The target, a DUF3545 domain-containing protein from Idiomarinaceae: MADFETCMRNPAGTFGEPEDVMNRTDFSKEQKLKILKQWRYDEYETEVADQENMGGDKPDKLGEINNLILQLEE

The starting design, an 86-residue minibinder: SIVSKVVARLEEIAEEAKEAETGEEKKDVLRRIRALALLLRKNGVGVGEMIQELTQIQEEAKDPKKLDSAFERAVAVANKLIEEYR

Co-folded model of the target and the binder:
Amino acid sequence: MADFETCMRNPAGTFGEPEDVMNRTDFSKEQKLKILKQWRYDEYETEVADQENMGGDKPDKLGEINNLILQLEE
Amino acid sequence: SIVSKVVARLEEIAEEAKEAETGEEKKDVLRRIRALALLLRKNGVGVGEMIQELTQIQEEAKDPKKLDSAFERAVAVANKLIEEYR
Repeated sequence: MADFETCMRNPAGTFGEPEDVMNRTDFSKEQKLKILKQWRYDEYETEVADQENMGGDKPDKLGEINNLILQLEE
Repeated sequence: SIVSKVVARLEEIAEEAKEAETGEEKKDVLRRIRALALLLRKNGVGVGEMIQELTQIQEEAKDPKKLDSAFERAVAVANKLIEEYR
């Protein structure tokens, strides 16, 4: 099971779905929030890089990630 | 192919890196290298270790004392990606 620093370095490579972050009971709310914010940033950067594209649409994880961040911030 | 387009863009960025002078320019180069690695991963390319390395490098680049070293390491990762997927 990946430690917090590994999760932070590549969230999409560590978790299958953003909801899987919520299942890490060994992480605090603040740690889960940091991971989801990093994942959100990564998804934004990926989309910007994809603009020349590069291909069809990919599943949009930003909405799911934003909802989880709102849950934790409540 | 998307891989060949990414390699071409990395080659352009590696050339731009030779002219980066300010810390902001160096951070921008690093950010763009990492974004292209993320795009490769999104398209099924096995670059997870390089993404972890680039994320660590980006965190280190927040410290002005480490920025030049981090920048040089990021360019080295870009060159590895170019060589691997050229």

The site had two mostly helical parts. Binder helices 1 and 2 lay along the target stretch from D42 to K58, where acidic side chains surrounded T46 and A49, with the nonpolar M54 nearby. Binder helix 3 met a smaller patch at target R9 and N10.

Every structure and outcome here reflects a computed view of the interface, not a laboratory measurement. Each mutant was built from the best design so far, called the baseline, and compared with it.

## Mutant 1: L36Y and I51E

Binder L36, on helix 2, grazed target A49, while I51, on helix 3, rested against target N10. With L36Y and I51E, the interface was predicted to bind far worse. The mutant could not be placed reliably on the target. A bulky ring or a new charge may have disturbed the fit, but the two effects could not be separated.

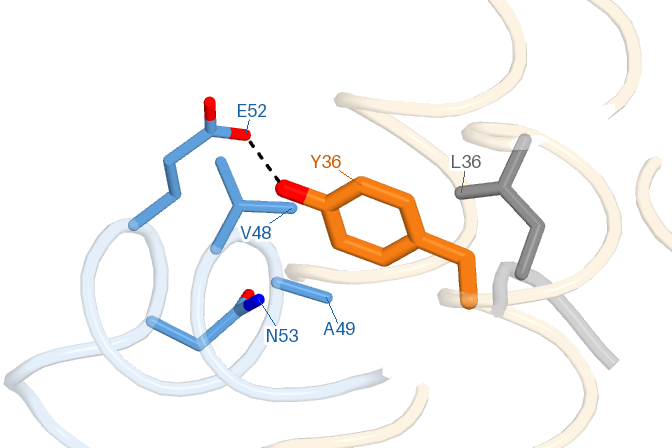
L36Y near target V48, A49, E52 and N53, with the old side chain gray, the new one orange and target residues blue. Dashes in these pictures mark polar contacts in a single prediction; the description keeps to bonds found in a majority of the models.

## Mutant 2: L36V and I51H

L36V and I51H altered the same binder positions, beside target A49 and N10. In summary, the prediction was a large setback. No dependable binding geometry emerged. Valine is shorter than leucine and less suited to a helix, and histidine is more polar than isoleucine, so either could have spoiled the packing.

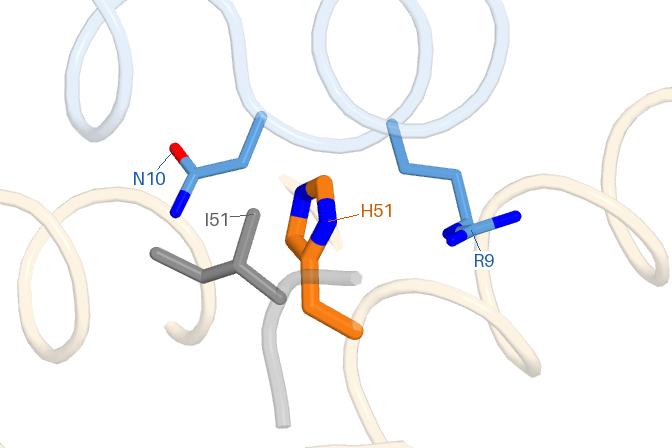
I51H beside target R9 and N10.

## Mutant 3: L36T and T55Q

L36T, next to target A49, was paired with T55Q on helix 3. Binder T55 lay against target R9 and hydrogen-bonded to its backbone. Set against the baseline, the mutant's computed binding was far inferior. Its placement was uncertain, leaving no contacts to explain the loss, and the starting design remained the baseline.

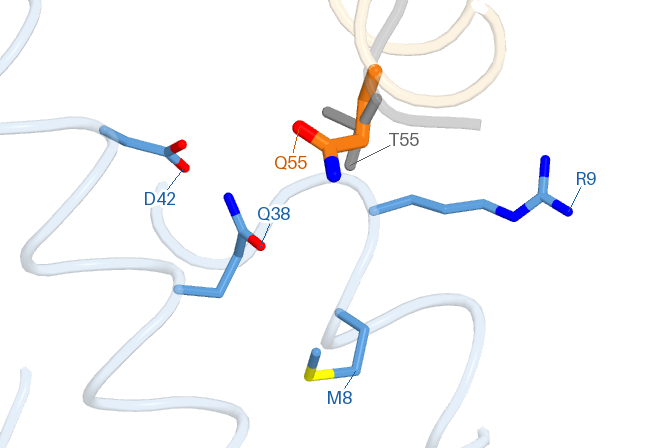
T55Q with target M8, R9, Q38 and D42.

## Mutant 4: Q52E and E59W

Both Q52E and E59W fell on helix 3, where binder Q52 touched target R9 and E59 had no lasting partner. The predicted binding verdict was a large improvement. E52 still touched target R9, and W59 now lay against target M8 and R9. A tryptophan ring can cover methionine and stack with arginine, while glutamate complements arginine's charge, so either might have helped. Both mutations entered the baseline.

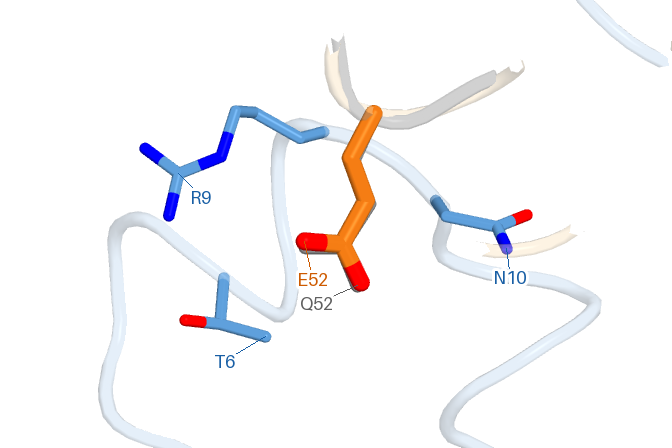
Q52E near target T6, R9 and N10.

## Mutant 5: L39Y and E52Q

L39Y replaced a helix 2 leucine nestled among target A49, D50 and M54, and E52Q restored glutamine beside target R9. In the model, this looked like a much worse binder than the baseline. Both new residues kept the same partners, so the contacts did not explain the drop. Tyrosine's hydroxyl may have been hard to accommodate, though L39Y was not tested alone.

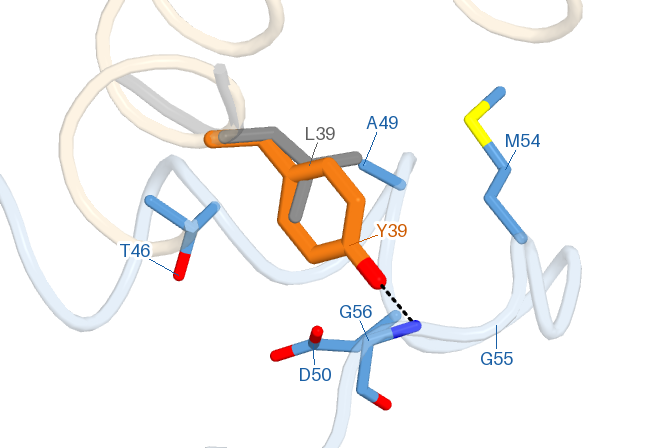
L39Y among target T46, A49, D50 and M54.

## Mutant 6: R9K and E52Q

The binder's own R9, on helix 1, touched and hydrogen-bonded to target N53, while binder E52 met the target's R9. With R9K and E52Q, the interface was expected to bind worse. K9 stayed against target N53 without the hydrogen bond, and Q52 kept its packing. These small differences did not establish a cause.

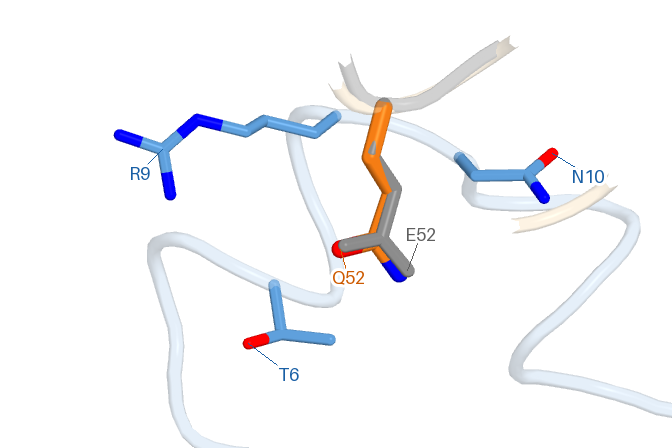
E52Q beside target T6, R9 and N10.

## Mutant 7: L38N and R41L

L38N and R41L changed helix 2, where binder L38 leaned on target D42 and R41 brushed target N10, A12 and G13. The computed result amounted to a major setback. No convincing complex formed. The small, polar asparagine may have lacked leucine's packing surface, but R41L could also have contributed.

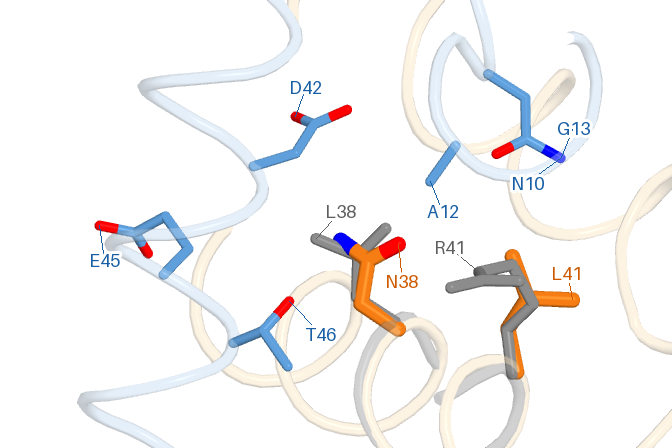
L38N and R41L laid onto the baseline pose, near target N10, A12, G13 and D42.

## Mutant 8: R34P and N43D

On helix 2, binder R34 formed a salt bridge with target D42, and N43 hydrogen-bonded to target K58. Compared with the baseline, the mutant carrying R34P and N43D had greatly inferior predicted binding. It found no reliable position. Proline removes the positive charge and tends to break helices, and aspartate adds negative charge near an acidic surface, so both were plausible causes.

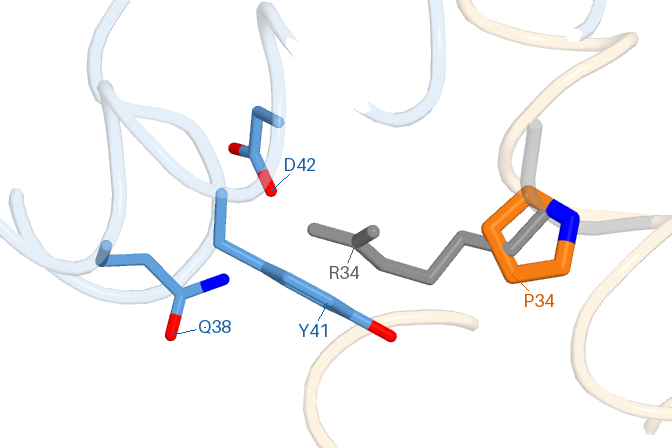
R34P laid onto the baseline pose, near target Q38, Y41 and D42.

## Mutant 9: T55Q

T55Q, now alone, replaced the binder threonine that touched target R9 and bonded to its backbone. The verdict on modelled binding was that it worsened sharply. Q55 still touched target R9, but its hydrogen bond went to target Q38. Binder R34 picked up a bond to the target R9 backbone, and binder K42 lost its packing against target T46. The longer side chain probably shifted a fit that suited compact threonine.

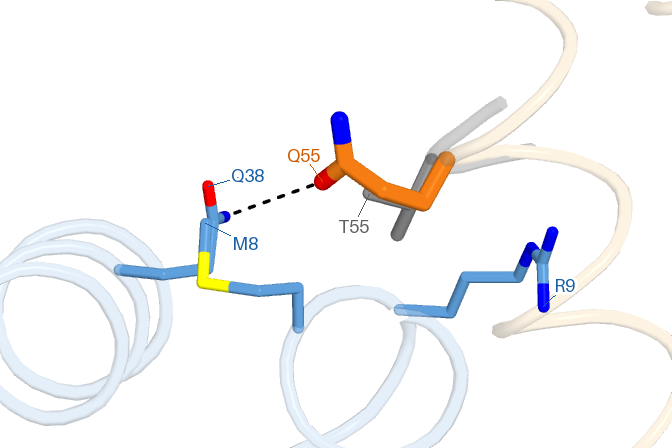
T55Q near target M8, R9 and Q38.

## Mutant 10: R41Q

R41Q replaced the helix 2 arginine that only skimmed target N10, A12 and G13. The mutant looked like a better binder than the baseline in the prediction. Q41 made a hydrogen bond to target N10, suggesting that a shorter, neutral amide matched this loop better than a long, charged side chain. R41Q joined Q52E and E59W in the baseline.

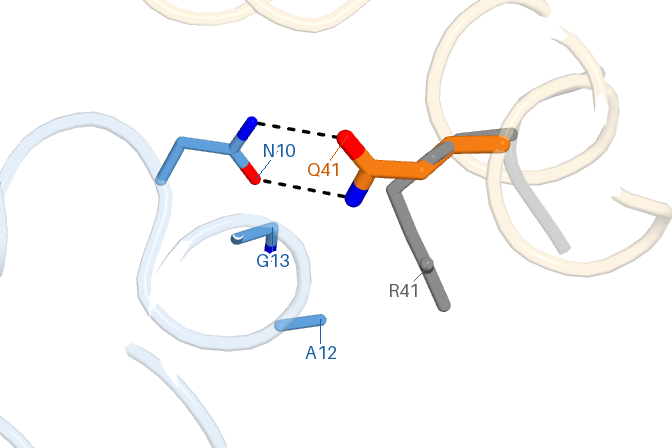
R41Q facing target N10, A12 and G13.

## Mutant 11: E52Q

In this baseline, binder E52 both touched target R9 and formed a salt bridge with it. With E52Q, the interface was predicted to bind about as well. Q52 lay against target T6, R9 and N10 and hydrogen-bonded to the T6 backbone. Elsewhere, binder R9 left target N53, and binder K42 lost its bond to the target P59 backbone. Gains and losses may have balanced, which also pointed to W59 as the likelier source of mutant 4's improvement. The baseline kept E52.

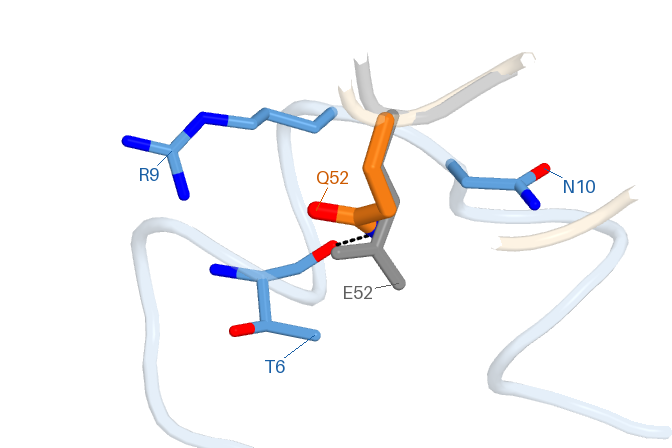
E52Q with target T6, R9 and N10.

## Mutant 12: R9G and L39F

R9G removed the binder side chain bonded to target N53, and L39F enlarged the one among target T46, A49, D50 and M54. Overall, the computed change was neutral. G9 had no stable partner, and F39 kept all but T46. Binder I2 lost contact with target M54, as did binder K42 with target T46 and P59. A nonpolar ring seemed acceptable at position 39, although the two mutations could have offset each other. Neither was retained.

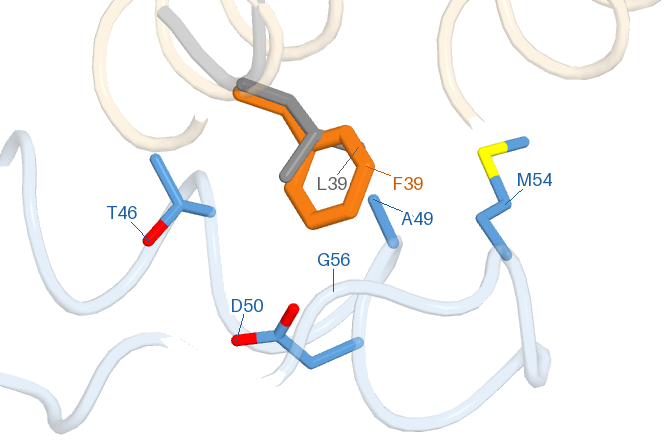
L39F among target T46, A49, D50 and M54.

## Mutant 13: R9H and L38D

R9H and L38D changed the binder residues resting on target N53 and D42, respectively. Against the baseline, predicted binding proved far inferior. The mutant had no trustworthy placement. Since losing the binder's R9 side chain had just been tolerated, repulsion between the new D38 and target D42 was the likelier cause.

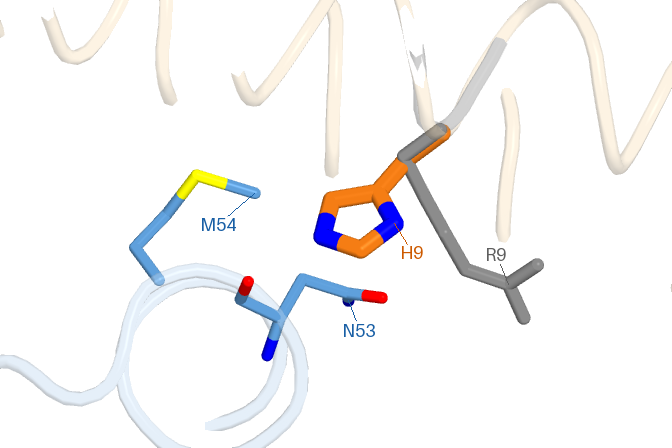
R9H laid onto the baseline pose, beside target N53 and M54.

## Mutant 14: R31G

R31G removed a helix 2 side chain that lay along target E45 and formed a salt bridge with it. The verdict was that computed binding held steady. G31 hardly reached target E45, and binder K42 slipped off target T46. The salt bridge apparently added little, perhaps because water competes well for such charges. The baseline was unchanged.

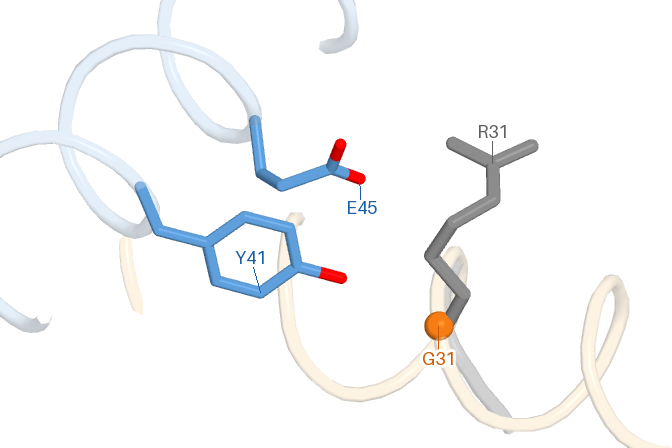
R31G near target Y41 and E45.

## Mutant 15: R9N

R9N shortened the binder residue that touched and hydrogen-bonded to target N53. As modelled, the mutant looked like neither a better nor a worse binder. Asparagine preserved both interactions, suggesting that this position did not need a positive charge. The mutation was not carried forward.

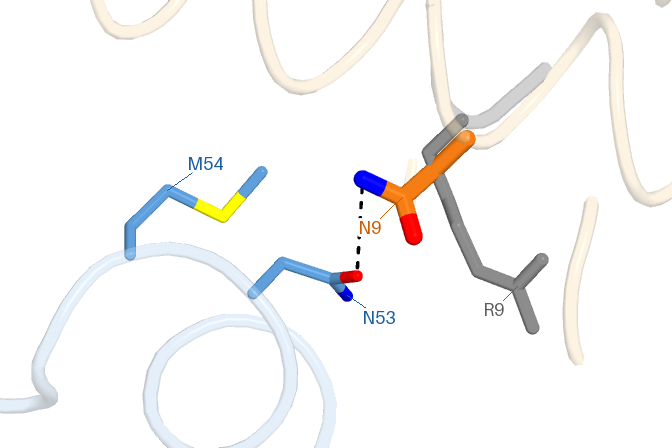
R9N beside target N53 and M54.

## Mutant 16: Q41T and T55D

Binder Q41 hydrogen-bonded to target N10, and binder T55 to the backbone of target R9. With Q41T and T55D, the interface was predicted to bind far worse. No reliable arrangement was found. Threonine may have been too short to reach target N10, and charged aspartate lacks T55's hydroxyl donor, so either bond could have failed.

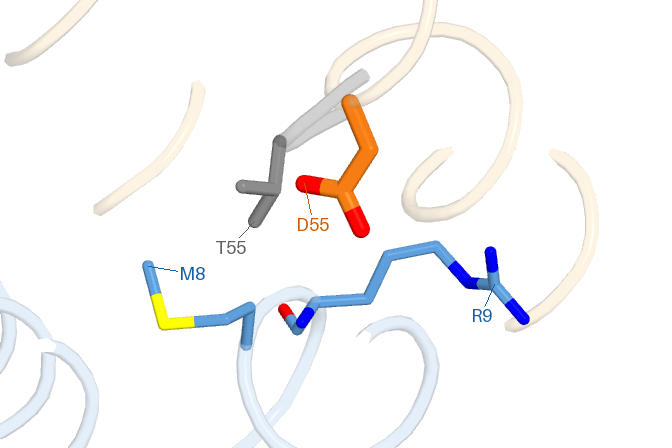
T55D near target M8 and R9.

## Mutant 17: R31K and L39V

R31K altered the binder's salt bridge partner for target E45, and L39V shortened the leucine among target T46, A49, D50 and M54. In sum, the prediction was a setback. K31 touched E45 without a salt bridge, while V39 lost M54 and only grazed the other three. Hydrogen bonds from binder R9 to target N53 and from binder K42 to target P59 also disappeared. Because R31G had been neutral, valine's shorter reach was the more probable cause.

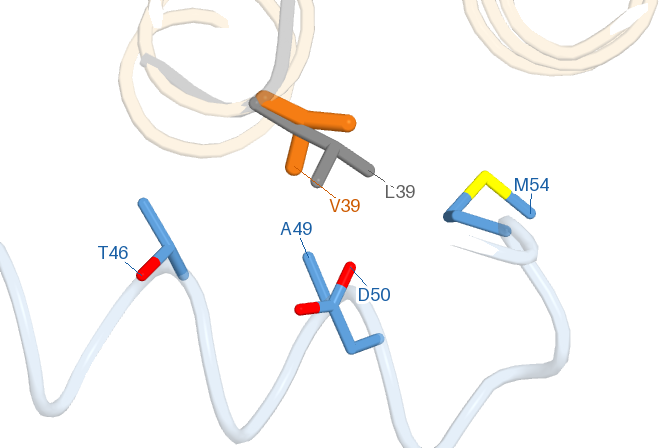
L39V among target T46, A49, D50 and M54.

## Mutant 18: R34N and L38N

R34N and L38N replaced two binder residues that met target D42, one through a salt bridge and the other through packing. The computed verdict was greatly worsened binding. The complex was too uncertain to interpret. Two short, neutral amides presumably supplied neither the charge nor the nonpolar surface of the original pair.

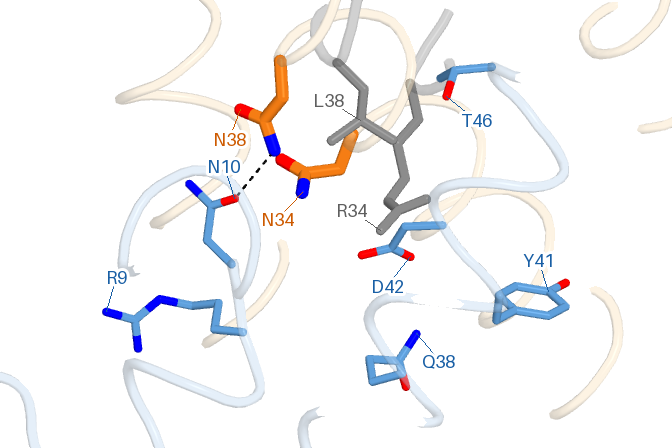
R34N and L38N near target Q38, Y41, D42 and T46.

## Mutant 19: R34S and L38Y

R34S and L38Y exchanged the same partners of target D42 for a small polar residue and a large aromatic one. This looked like a far worse binder than the baseline in the prediction. Again, no credible placement emerged. The lost charge, crowding by tyrosine or both may have been responsible.

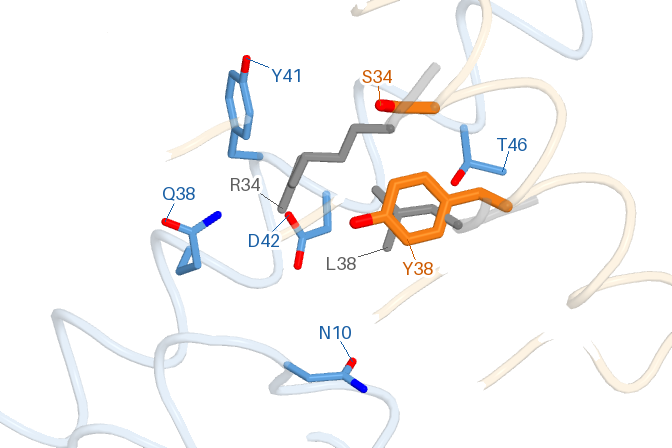
R34S and L38Y near target Q38, Y41, D42 and T46.

## What the predictions favored

The best design overall was mutant 10, which carried R41Q, Q52E and E59W. Its interface was modelled with confidence, and it was predicted to bind far better than the start.

Its sequence: SIVSKVVARLEEIAEEAKEAETGEEKKDVLRRIRALALLLQKNGVGVGEMIEELTQIQWEAKDPKKLDSAFERAVAVANKLIEEYR

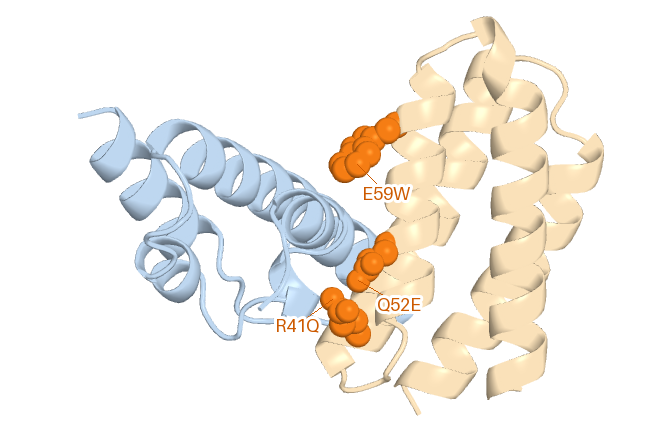
The whole final complex, with the target pale blue, the binder pale orange and the side chains that differ from the start as orange spheres.

Around target M8, R9 and N10, the predictions favored a broad aromatic ring at binder position 59, a compact threonine bonding to the backbone at 55, and a hydrogen-bonding glutamine at 41. Single mutations supported T55 and Q41, while the case for W59 was indirect. Position 52 accepted glutamate or glutamine.

Along the target's acidic helix, they favored a sizeable nonpolar side chain at binder position 39, leucine or apparently phenylalanine, and the positive R34 and nonpolar L38 against target D42. Binder positions 9 and 31 were more forgiving, despite their polar contacts.

The predictions argued against glutamine at binder position 55 and, less directly, against valine or tyrosine at 39 and aspartate at 38 or 55. Every mutant that replaced binder R34, L36, L38 or I51 fared far worse, so these were best left alone, although none was changed in isolation.